A phenylalanine on the face of a helix is the landmark of this site, with a methionine and a tyrosine among its neighbours and a proline-bearing stretch alongside. It belongs to the target, the Toprim domain of recombination protein RecR from Flavobacterium johnsoniae, and the binder is a nanobody. All structures and binding effects described here come from computer prediction, and none has been measured.

Target sequence: QTICVVEDIRDVMAIENTGQYKGIYHVLGGKISPIEGVGPSQLNISSLVEKVKSGKVVEIIFALSSTMEGDTTNFYIYKQIAESEIIISTIARGIS

Starting nanobody: EVQLVESGGGLVQPGGSLTLSCAASGFTSSPEIYAWYRQAPGKKRELVAGIIGDGTKRYADSVKGRFTISRDNAKNSVYLQMNSLRAEDTAVYYCAAVVFDYERGYLYVYWGQGTLVTVSS

Structure prediction before any mutation:
Amino acid sequence: QTICVVEDIRDVMAIENTGQYKGIYHVLGGKISPIEGVGPSQLNISSLVEKVKSGKVVEIIFALSSTMEGDTTNFYIYKQIAESEIIISTIARGIS
Amino acid sequence: EVQLVESGGGLVQPGGSLTLSCAASGFTSSPEIYAWYRQAPGKKRELVAGIIGDGTKRYADSVKGRFTISRDNAKNSVYLQMNSLRAEDTAVYYCAAVVFDYERGYLYVYWGQGTLVTVSS
């Protein structure tokens, strides 16, 4: 099972419009933001980590913003799943 | 006790350079992320530059090409080299450190007290 991780539903629409991805999505509902007070517990991160640890996920594709907040979110999730035997890749999403 | 202490601020003319330093102490586990933020009078605090544990660096568009963030793990310090300074760079600059709590899903942000940079003729 391949899961594409995105910040919000609009990212799903953008990726679907490419026609190049056929898998499922995990929508975080935002991004980690120290200045705005948004921490991991306010996002759908724990459920993603649980899916990965269940052993049914083969690949995670991070499609988060190419910003400090996006990189922070990516790094936080990566540190929790890096020891899993899954393929982890990243596609860059433009800012704007 | 956790402390972040900034230094290196001051008065500088347009086109000048400054190096800000942030000394970190008291952490039980190394921060995963360090960042510099700034706040000009009447404005919201904004990210200037950040550095992540894997070495990735990010910059605000307004400072890209002029500012460089770096860290020295041996000294538990992070630096901001500011070149080609402009009047709009005038602000209080804050060092921030981010520690992850993976068990509870929280992040903890620690802030320094700030150092004033004034760019004026």

Residues are numbered sequentially along each chain, without an antibody numbering scheme. All mutations are in the nanobody, and each variant is built from and compared with the best design so far.

What does E32D/Y106E do to the starting design?

Prediction: It gives a better predicted binder, which becomes the best design so far. In CDR1, the shorter Asp32 rests against target Phe75 as glutamate did. In CDR3, Glu106 hydrogen-bonds to target Ser41, where tyrosine only packed. Binder Gly105 also gains a hydrogen bond from its backbone to that serine, and binder Phe100 reaches target Ile32 and Pro40. A polar partner may suit the serine, but neither mutation is tested alone.

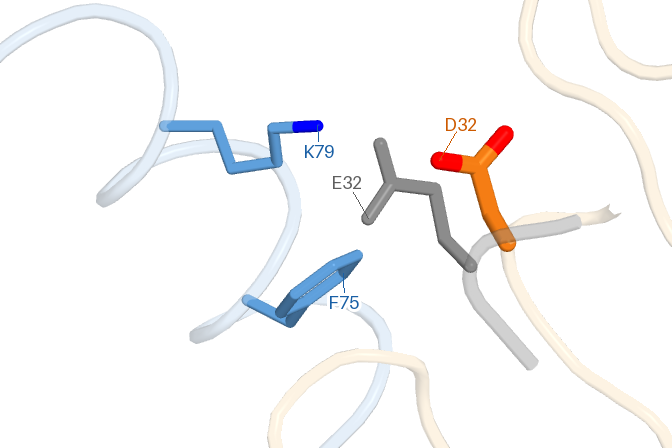
E32D near target Phe75 and Lys79, with the old side chain gray, the new one orange and target residues blue. The close-ups each come from a single predicted structure, whose polar contacts are dashed; the description keeps to bonds found in a majority of the models.

How does R58K fare?

Prediction: Predicted binding is about the same, and Arg58 stays. This CDR2 arginine forms a salt bridge with target Asp71 and a hydrogen bond to the backbone of target Ser66. Lysine preserves both, although it gives up packing against target Ser66 and Thr67. A long, positively charged side chain seems to be enough here.

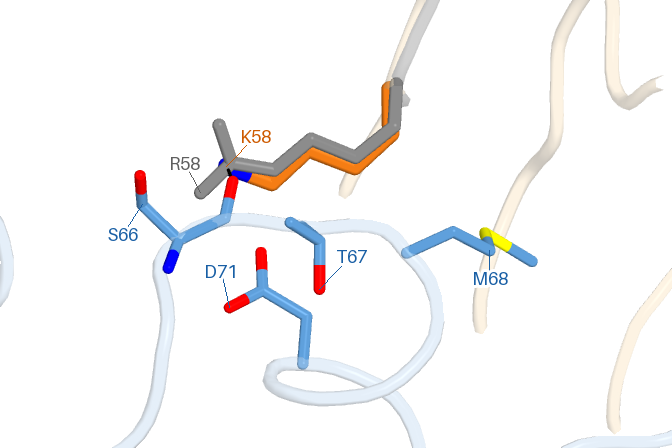
R58K with target Ser66, Thr67, Met68 and Asp71.

What follows from I33A/Y102W?

Prediction: The variant is a far poorer predicted binder and is dropped. Before the change, Ile33 in CDR1 lies against target Met68 and Thr72, and Tyr102 in CDR3 against target Tyr76, Lys79 and Gln80. Afterwards the nanobody cannot be placed reliably. Alanine may leave a hollow, or tryptophan may be too bulky, and the pair cannot tell us which.

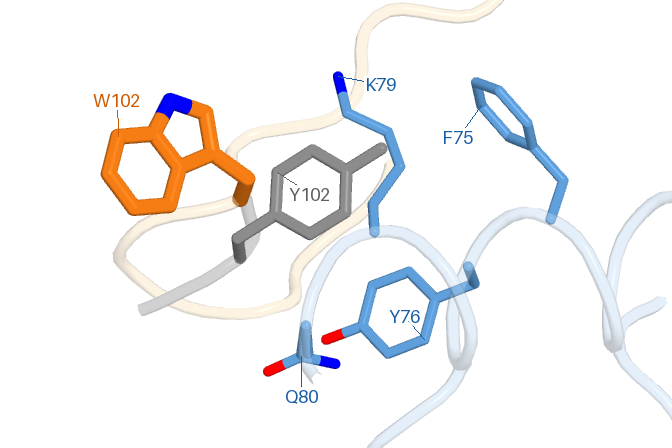
Y102W laid onto the earlier design's pose, beside target Tyr76, Lys79 and Gln80.

How does I51V/Y102H compare?

Prediction: This is a much poorer predicted binder, so it is set aside. Binder Ile51 only grazes target Met68, whereas binder Tyr102 lies along the target helix. That casts suspicion on the smaller, more polar histidine ring, though valine could also disturb the nanobody's own packing. The modelled complex is too uncertain to show new contacts.

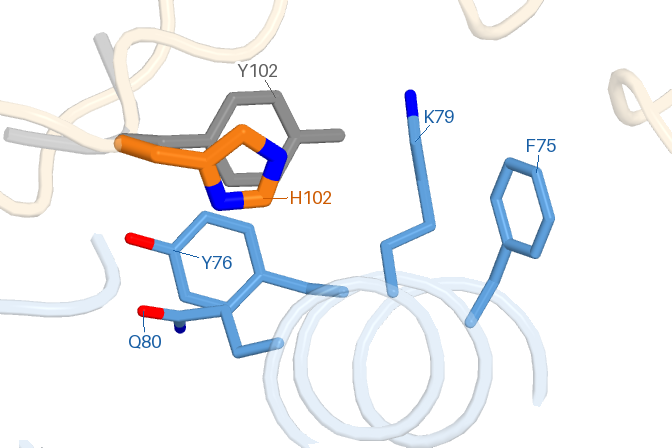
Y102H with target Phe75, Tyr76, Lys79 and Gln80.

What is the effect of F100Y?

Prediction: A far poorer predicted binder results, and Phe100 is retained. This CDR3 ring sits among target Ile32, Pro40, Thr72 and Tyr76, linking the proline-bearing stretch to the helix. Tyrosine adds only a hydroxyl, yet no dependable binding arrangement remains. The likely reason is a snug, largely nonpolar pocket that offers the hydroxyl neither room nor a suitable partner.

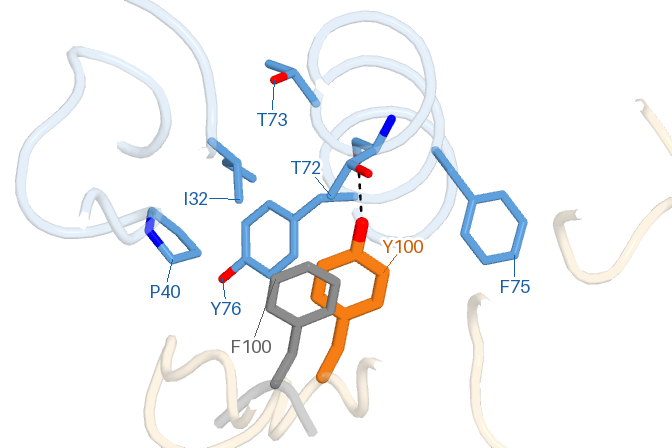
F100Y among target Ile32, Pro40, Thr72 and Tyr76.

What happens with I52N?

Prediction: The nanobody becomes a poorer predicted binder, so Ile52 stays. In CDR2, isoleucine spans target Met68, Asp71 and Phe75, while asparagine holds only Phe75. Further away, binder Val98 loses target Pro34 and binder Phe100 loses target Ile32 and Pro40, although binder Leu107 picks up Ile32. The old and new side chains are similar in size, which suggests that this patch prefers a hydrophobic surface to an amide.

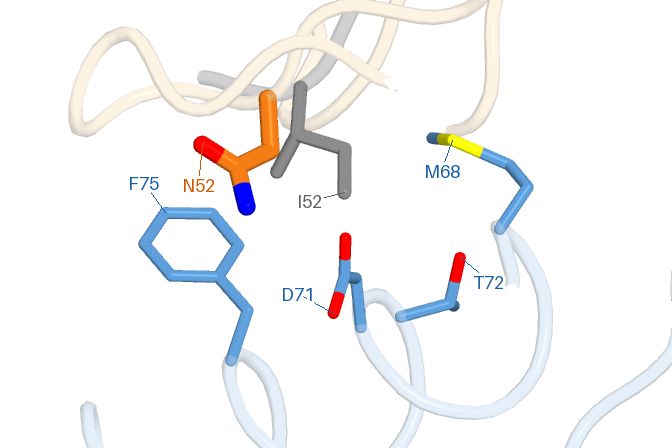
I52N facing target Met68, Asp71, Thr72 and Phe75.

Where does G50E/R104E rank?

Prediction: It ranks as a far poorer predicted binder and is discarded. Gly50 in CDR2 just brushes target Met68, as Arg104 in CDR3 does target Ser41, and the variant has no trustworthy position on the target. Glutamate at 50 might crowd the methionine or repel target Asp71, but the charge reversal at 104 could also contribute.

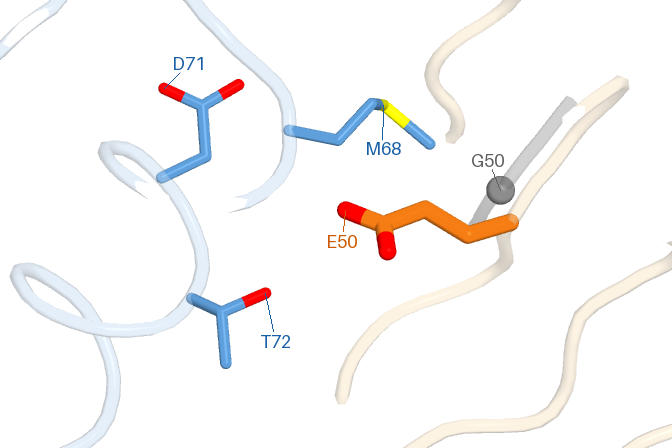
G50E near target Met68, Asp71 and Thr72.

What comes of I51W/F100H?

Prediction: The pair makes a much poorer predicted binder and is not kept. Histidine puts polar nitrogens where Phe100 met target Ile32, Pro40, Thr72 and Tyr76, and tryptophan adds bulk at a position that scarcely reached target Met68. The new interface cannot be read with confidence. The result agrees with a nonpolar pocket around position 100, though tryptophan may share the blame.

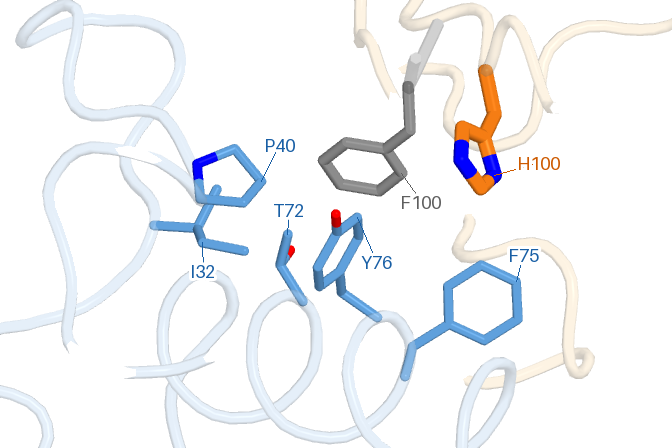
F100H laid onto the earlier design's pose, among target Ile32, Pro40, Thr72 and Tyr76.

How does the design respond to S30P/Y102E?

Prediction: It becomes a poorer predicted binder, and both mutations are left behind. Binder position 30 makes no lasting target contact as serine or proline. Glu102 forms a salt bridge with target Lys79 but loses the tyrosine's packing along target Tyr76, Lys79 and Gln80. A charge pair may not repay the loss of a broad ring, although proline could also be altering CDR1.

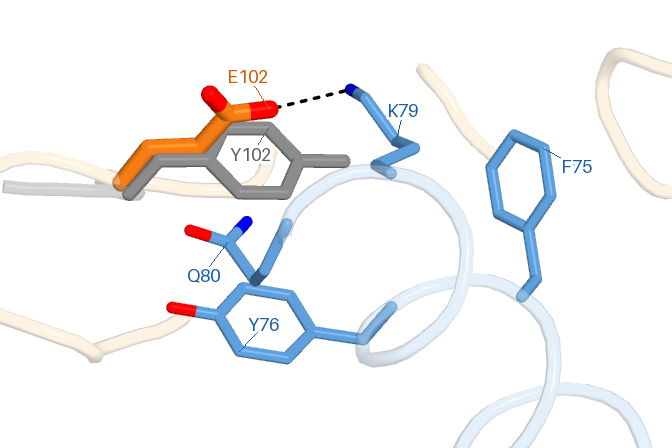
Y102E beside target Tyr76, Lys79 and Gln80.

What does F100S do?

Prediction: It yields a far poorer predicted binder, so phenylalanine remains. Serine removes the ring that touched target Ile32, Pro40, Thr72 and Tyr76, and the nanobody's placement becomes uncertain. Since both a larger and a smaller hydroxyl-bearing residue fare badly on their own, the pocket appears to need filling with something nonpolar and of matching size.

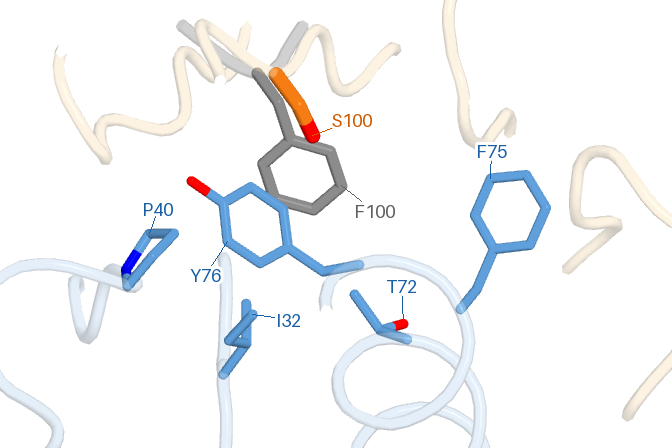
F100S with target Ile32, Pro40, Thr72 and Tyr76.

How does D32G/G53D turn out?

Prediction: This variant is a poorer predicted binder and is not carried forward. It moves an aspartate from CDR1 to CDR2 around target Phe75: binder Gly32 hardly reaches the ring, while binder Asp53 now lies against it. Binder Phe100 also loses target Ile32 and Pro40. The exchange may shift how the loops sit, but the share of each mutation is unknown.

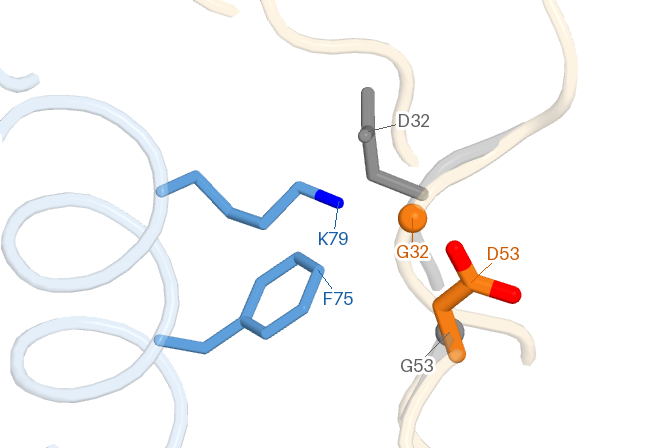
D32G/G53D near target Phe75 and Lys79.

What about D32P/I33L?

Prediction: The outcome is a far poorer predicted binder, leaving the best design so far unchanged. Binder Asp32 contacts target Phe75 and binder Ile33 contacts target Met68 and Thr72, but no reliable complex emerges for their replacements. Proline restricts the backbone and leucine branches differently from isoleucine, so either could spoil the fit of CDR1 against the helix.

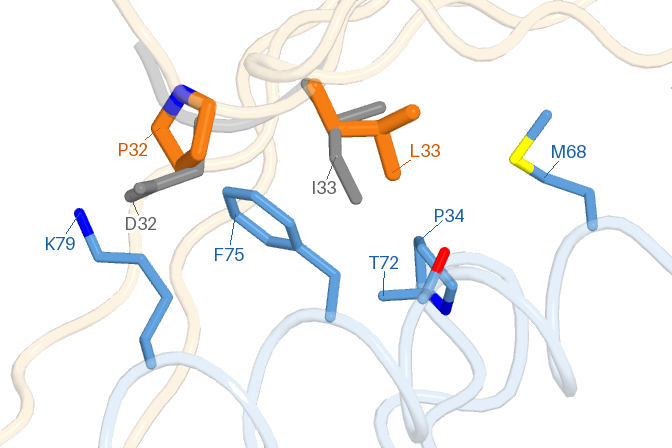
D32P/I33L with target Met68, Thr72 and Phe75.

What results from I52N/R58I?

Prediction: Together they make a much poorer predicted binder, which is rejected. The variant replaces both the isoleucine covering target Met68, Asp71 and Phe75 and the arginine bonded to target Asp71 and Ser66, and its own contacts are unresolved. The drop exceeds that of I52N alone, plausibly because Ile58 can supply neither the salt bridge nor the side-chain hydrogen bond that lysine preserves.

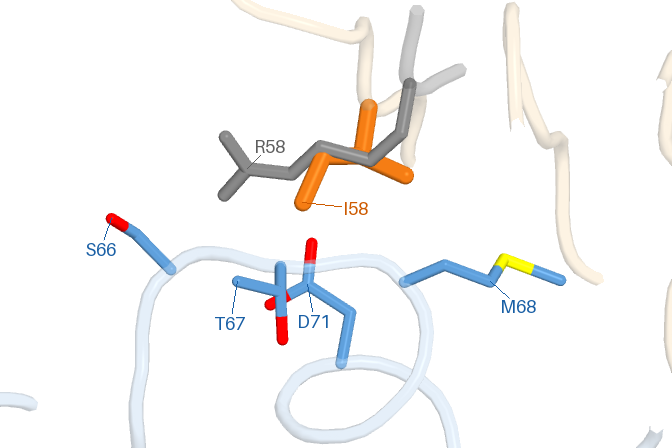
R58I beside target Ser66, Thr67, Met68 and Asp71.

How does D32Y/E106V perform?

Prediction: It is a far poorer predicted binder, and neither mutation is kept. Beforehand, binder Asp32 rests against target Phe75 and binder Glu106 hydrogen-bonds to target Ser41. Afterwards the position of the nanobody is in doubt. Tyrosine may be too large for the space beside the target's ring, and the valine side chain cannot bond to the serine, so either change could be responsible.

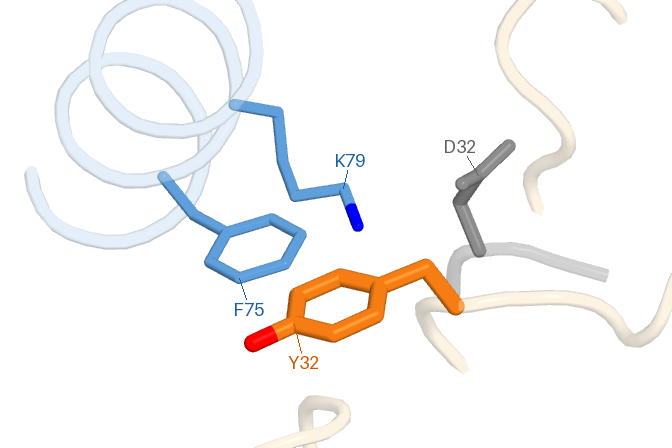
D32Y near target Phe75 and Lys79.

What is the effect of G55V?

Prediction: The variant is a better predicted binder and takes over as the best design so far. Neither glycine nor valine at this CDR2 position touches the target consistently. Elsewhere, binder Ile33 loses target Met68, binder Arg45 loses target Ile35, and binder Asp54 loses target Phe75. The contacts do not explain the gain, and an effect on loop shape is only a guess.

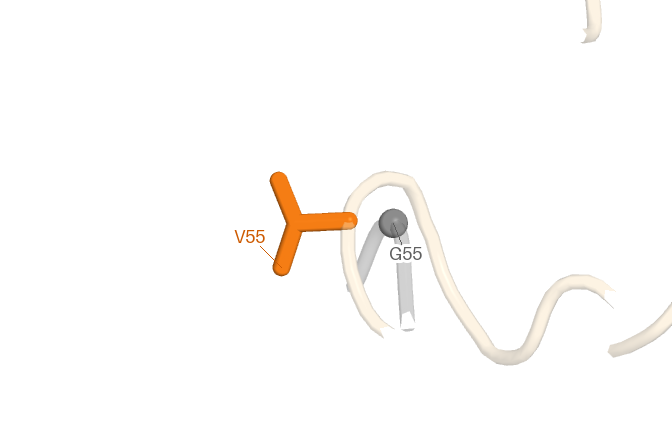
G55V, with no target residue close enough to be drawn.

Where does I52Y/E106Y stand?

Prediction: It comes out as a far poorer predicted binder and is dropped. Binder Tyr52 keeps the isoleucine's contacts with target Met68, Asp71 and Phe75, adds target Thr72 and hydrogen-bonds to the backbone of Met68. Binder Tyr106 lies against target Ser41, whereas glutamate by now only skims target Pro40 and Ser41. Binder Ile33 gains target Phe75, but binder Thr56 loses target Asp71 and binder Phe100 loses target Thr72. The ring at 52 may be displacing its neighbours, though the contacts alone do not account for so large a drop.

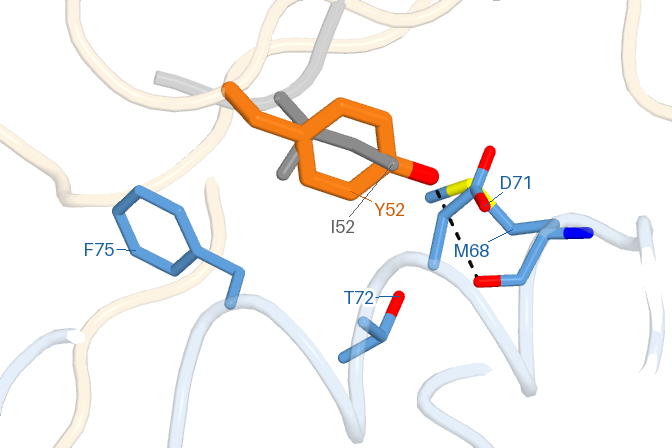
I52Y with target Met68, Asp71, Thr72 and Phe75.

What happens with I52N/L107F?

Prediction: A much poorer predicted binder emerges, so the best design so far stands. Binder Asn52 again holds only target Phe75, giving up target Met68 and Asp71. In CDR3, Phe107 keeps the leucine's contacts with target Pro34 and Gly39 and trades target Pro40 for Gly37 and Val38. Binder Asp32 gains a salt bridge with target Lys79, while binder Gly105 loses a backbone hydrogen bond to target Ser41. I52N is unfavourable alone in an earlier design, so the phenylalanine's share is unclear.

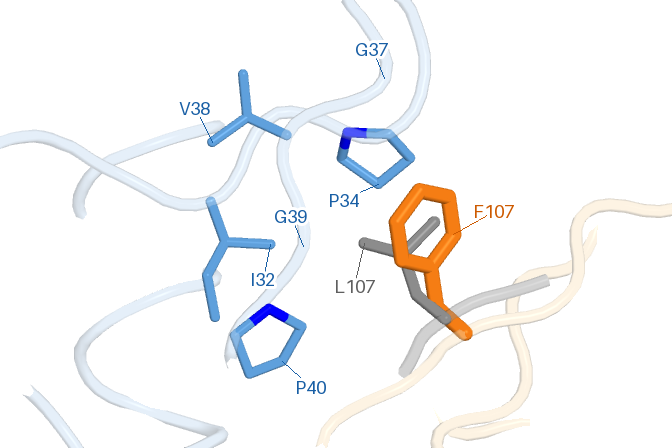
L107F among target Pro34, Gly37, Val38, Gly39 and Pro40.

How does Y102F/L107I compare?

Prediction: Predicted binding is essentially unchanged, and the pair is not adopted. Binder Phe102 meets target Tyr76, Lys79 and Gln80 just as tyrosine does, which suggests that the ring matters more than the hydroxyl. Binder Ile107 keeps target Pro34 and Pro40 and swaps target Gly39 for Ile32. Elsewhere, target Lys79 gains a salt bridge with binder Asp32 and a contact with binder Phe100, which leaves target Ile32 and Pro40. Binder Thr56 also loses target Asp71, and these gains and losses may roughly cancel.

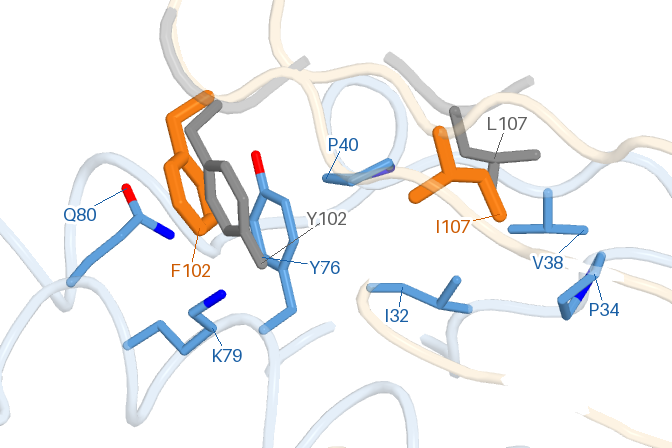
Y102F/L107I with target Ile32, Pro34, Pro40, Tyr76, Lys79 and Gln80.

What follows from G53T/L107M?

Prediction: The pair gives a better predicted binder and is carried forward. In CDR2, Thr53 settles against target Phe75, which glycine hardly reached. In CDR3, Met107 keeps target Pro34 and Gly39 and exchanges target Pro40 for Gly37. Binder Arg45 regains target Ile35, although binder Arg58 loses its hydrogen bond to the backbone of target Ser66 and binder Gly105 loses one to target Ser41. Threonine may fill space beside the ring and flexible methionine may follow the target loop well, but their contributions cannot be separated.

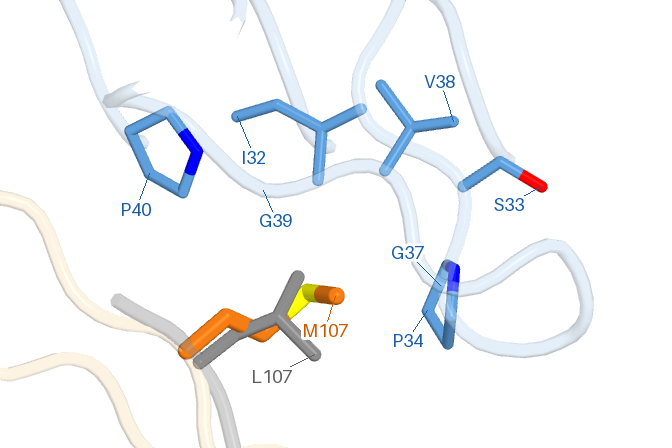
L107M beside target Pro34, Gly37, Gly39 and Pro40.

This variant is the best design overall. It carries E32D/G53T/G55V/Y106E/L107M, its interface is modelled with confidence, and it is a far better predicted binder than the starting nanobody.

Final nanobody: EVQLVESGGGLVQPGGSLTLSCAASGFTSSPDIYAWYRQAPGKKRELVAGIITDVTKRYADSVKGRFTISRDNAKNSVYLQMNSLRAEDTAVYYCAAVVFDYERGEMYVYWGQGTLVTVSS

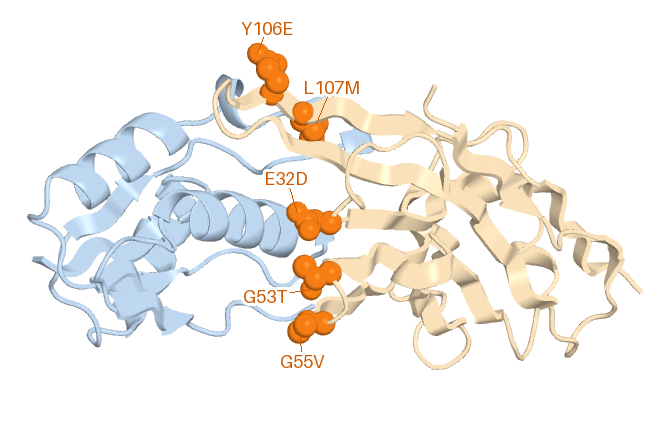
The final complex, with the target pale blue, the binder pale orange and the side chains that differ from the start as orange spheres.

The predictions favor a binder that lays closely fitted nonpolar side chains across the target's helix and proline-bearing stretch. Binder position 100 calls for phenylalanine among target Ile32, Pro40, Thr72 and Tyr76, and position 102 for tyrosine or phenylalanine along target Tyr76, Lys79 and Gln80. Isoleucine suits binder positions 33 and 52, and arginine or lysine at 58 pairs with target Asp71. In the best design, binder Asp32 and Thr53 flank target Phe75, while binder Val98, Met107 and Val109 cover target Pro34. Framework Tyr37, Arg45 and Trp111 meet target Ile35, and binder Gly105 keeps a backbone-to-backbone hydrogen bond with target Ser41. Valine at binder position 55 is favored despite having no steady target contact.

The clearest things to avoid in the binder are tyrosine or serine at 100 and asparagine at 52. On the weaker evidence of paired mutations, the predictions also disfavor tryptophan, histidine or glutamate at 102, tyrosine at 32 or 52, alanine or leucine at 33, and loss of the positive charge at 58.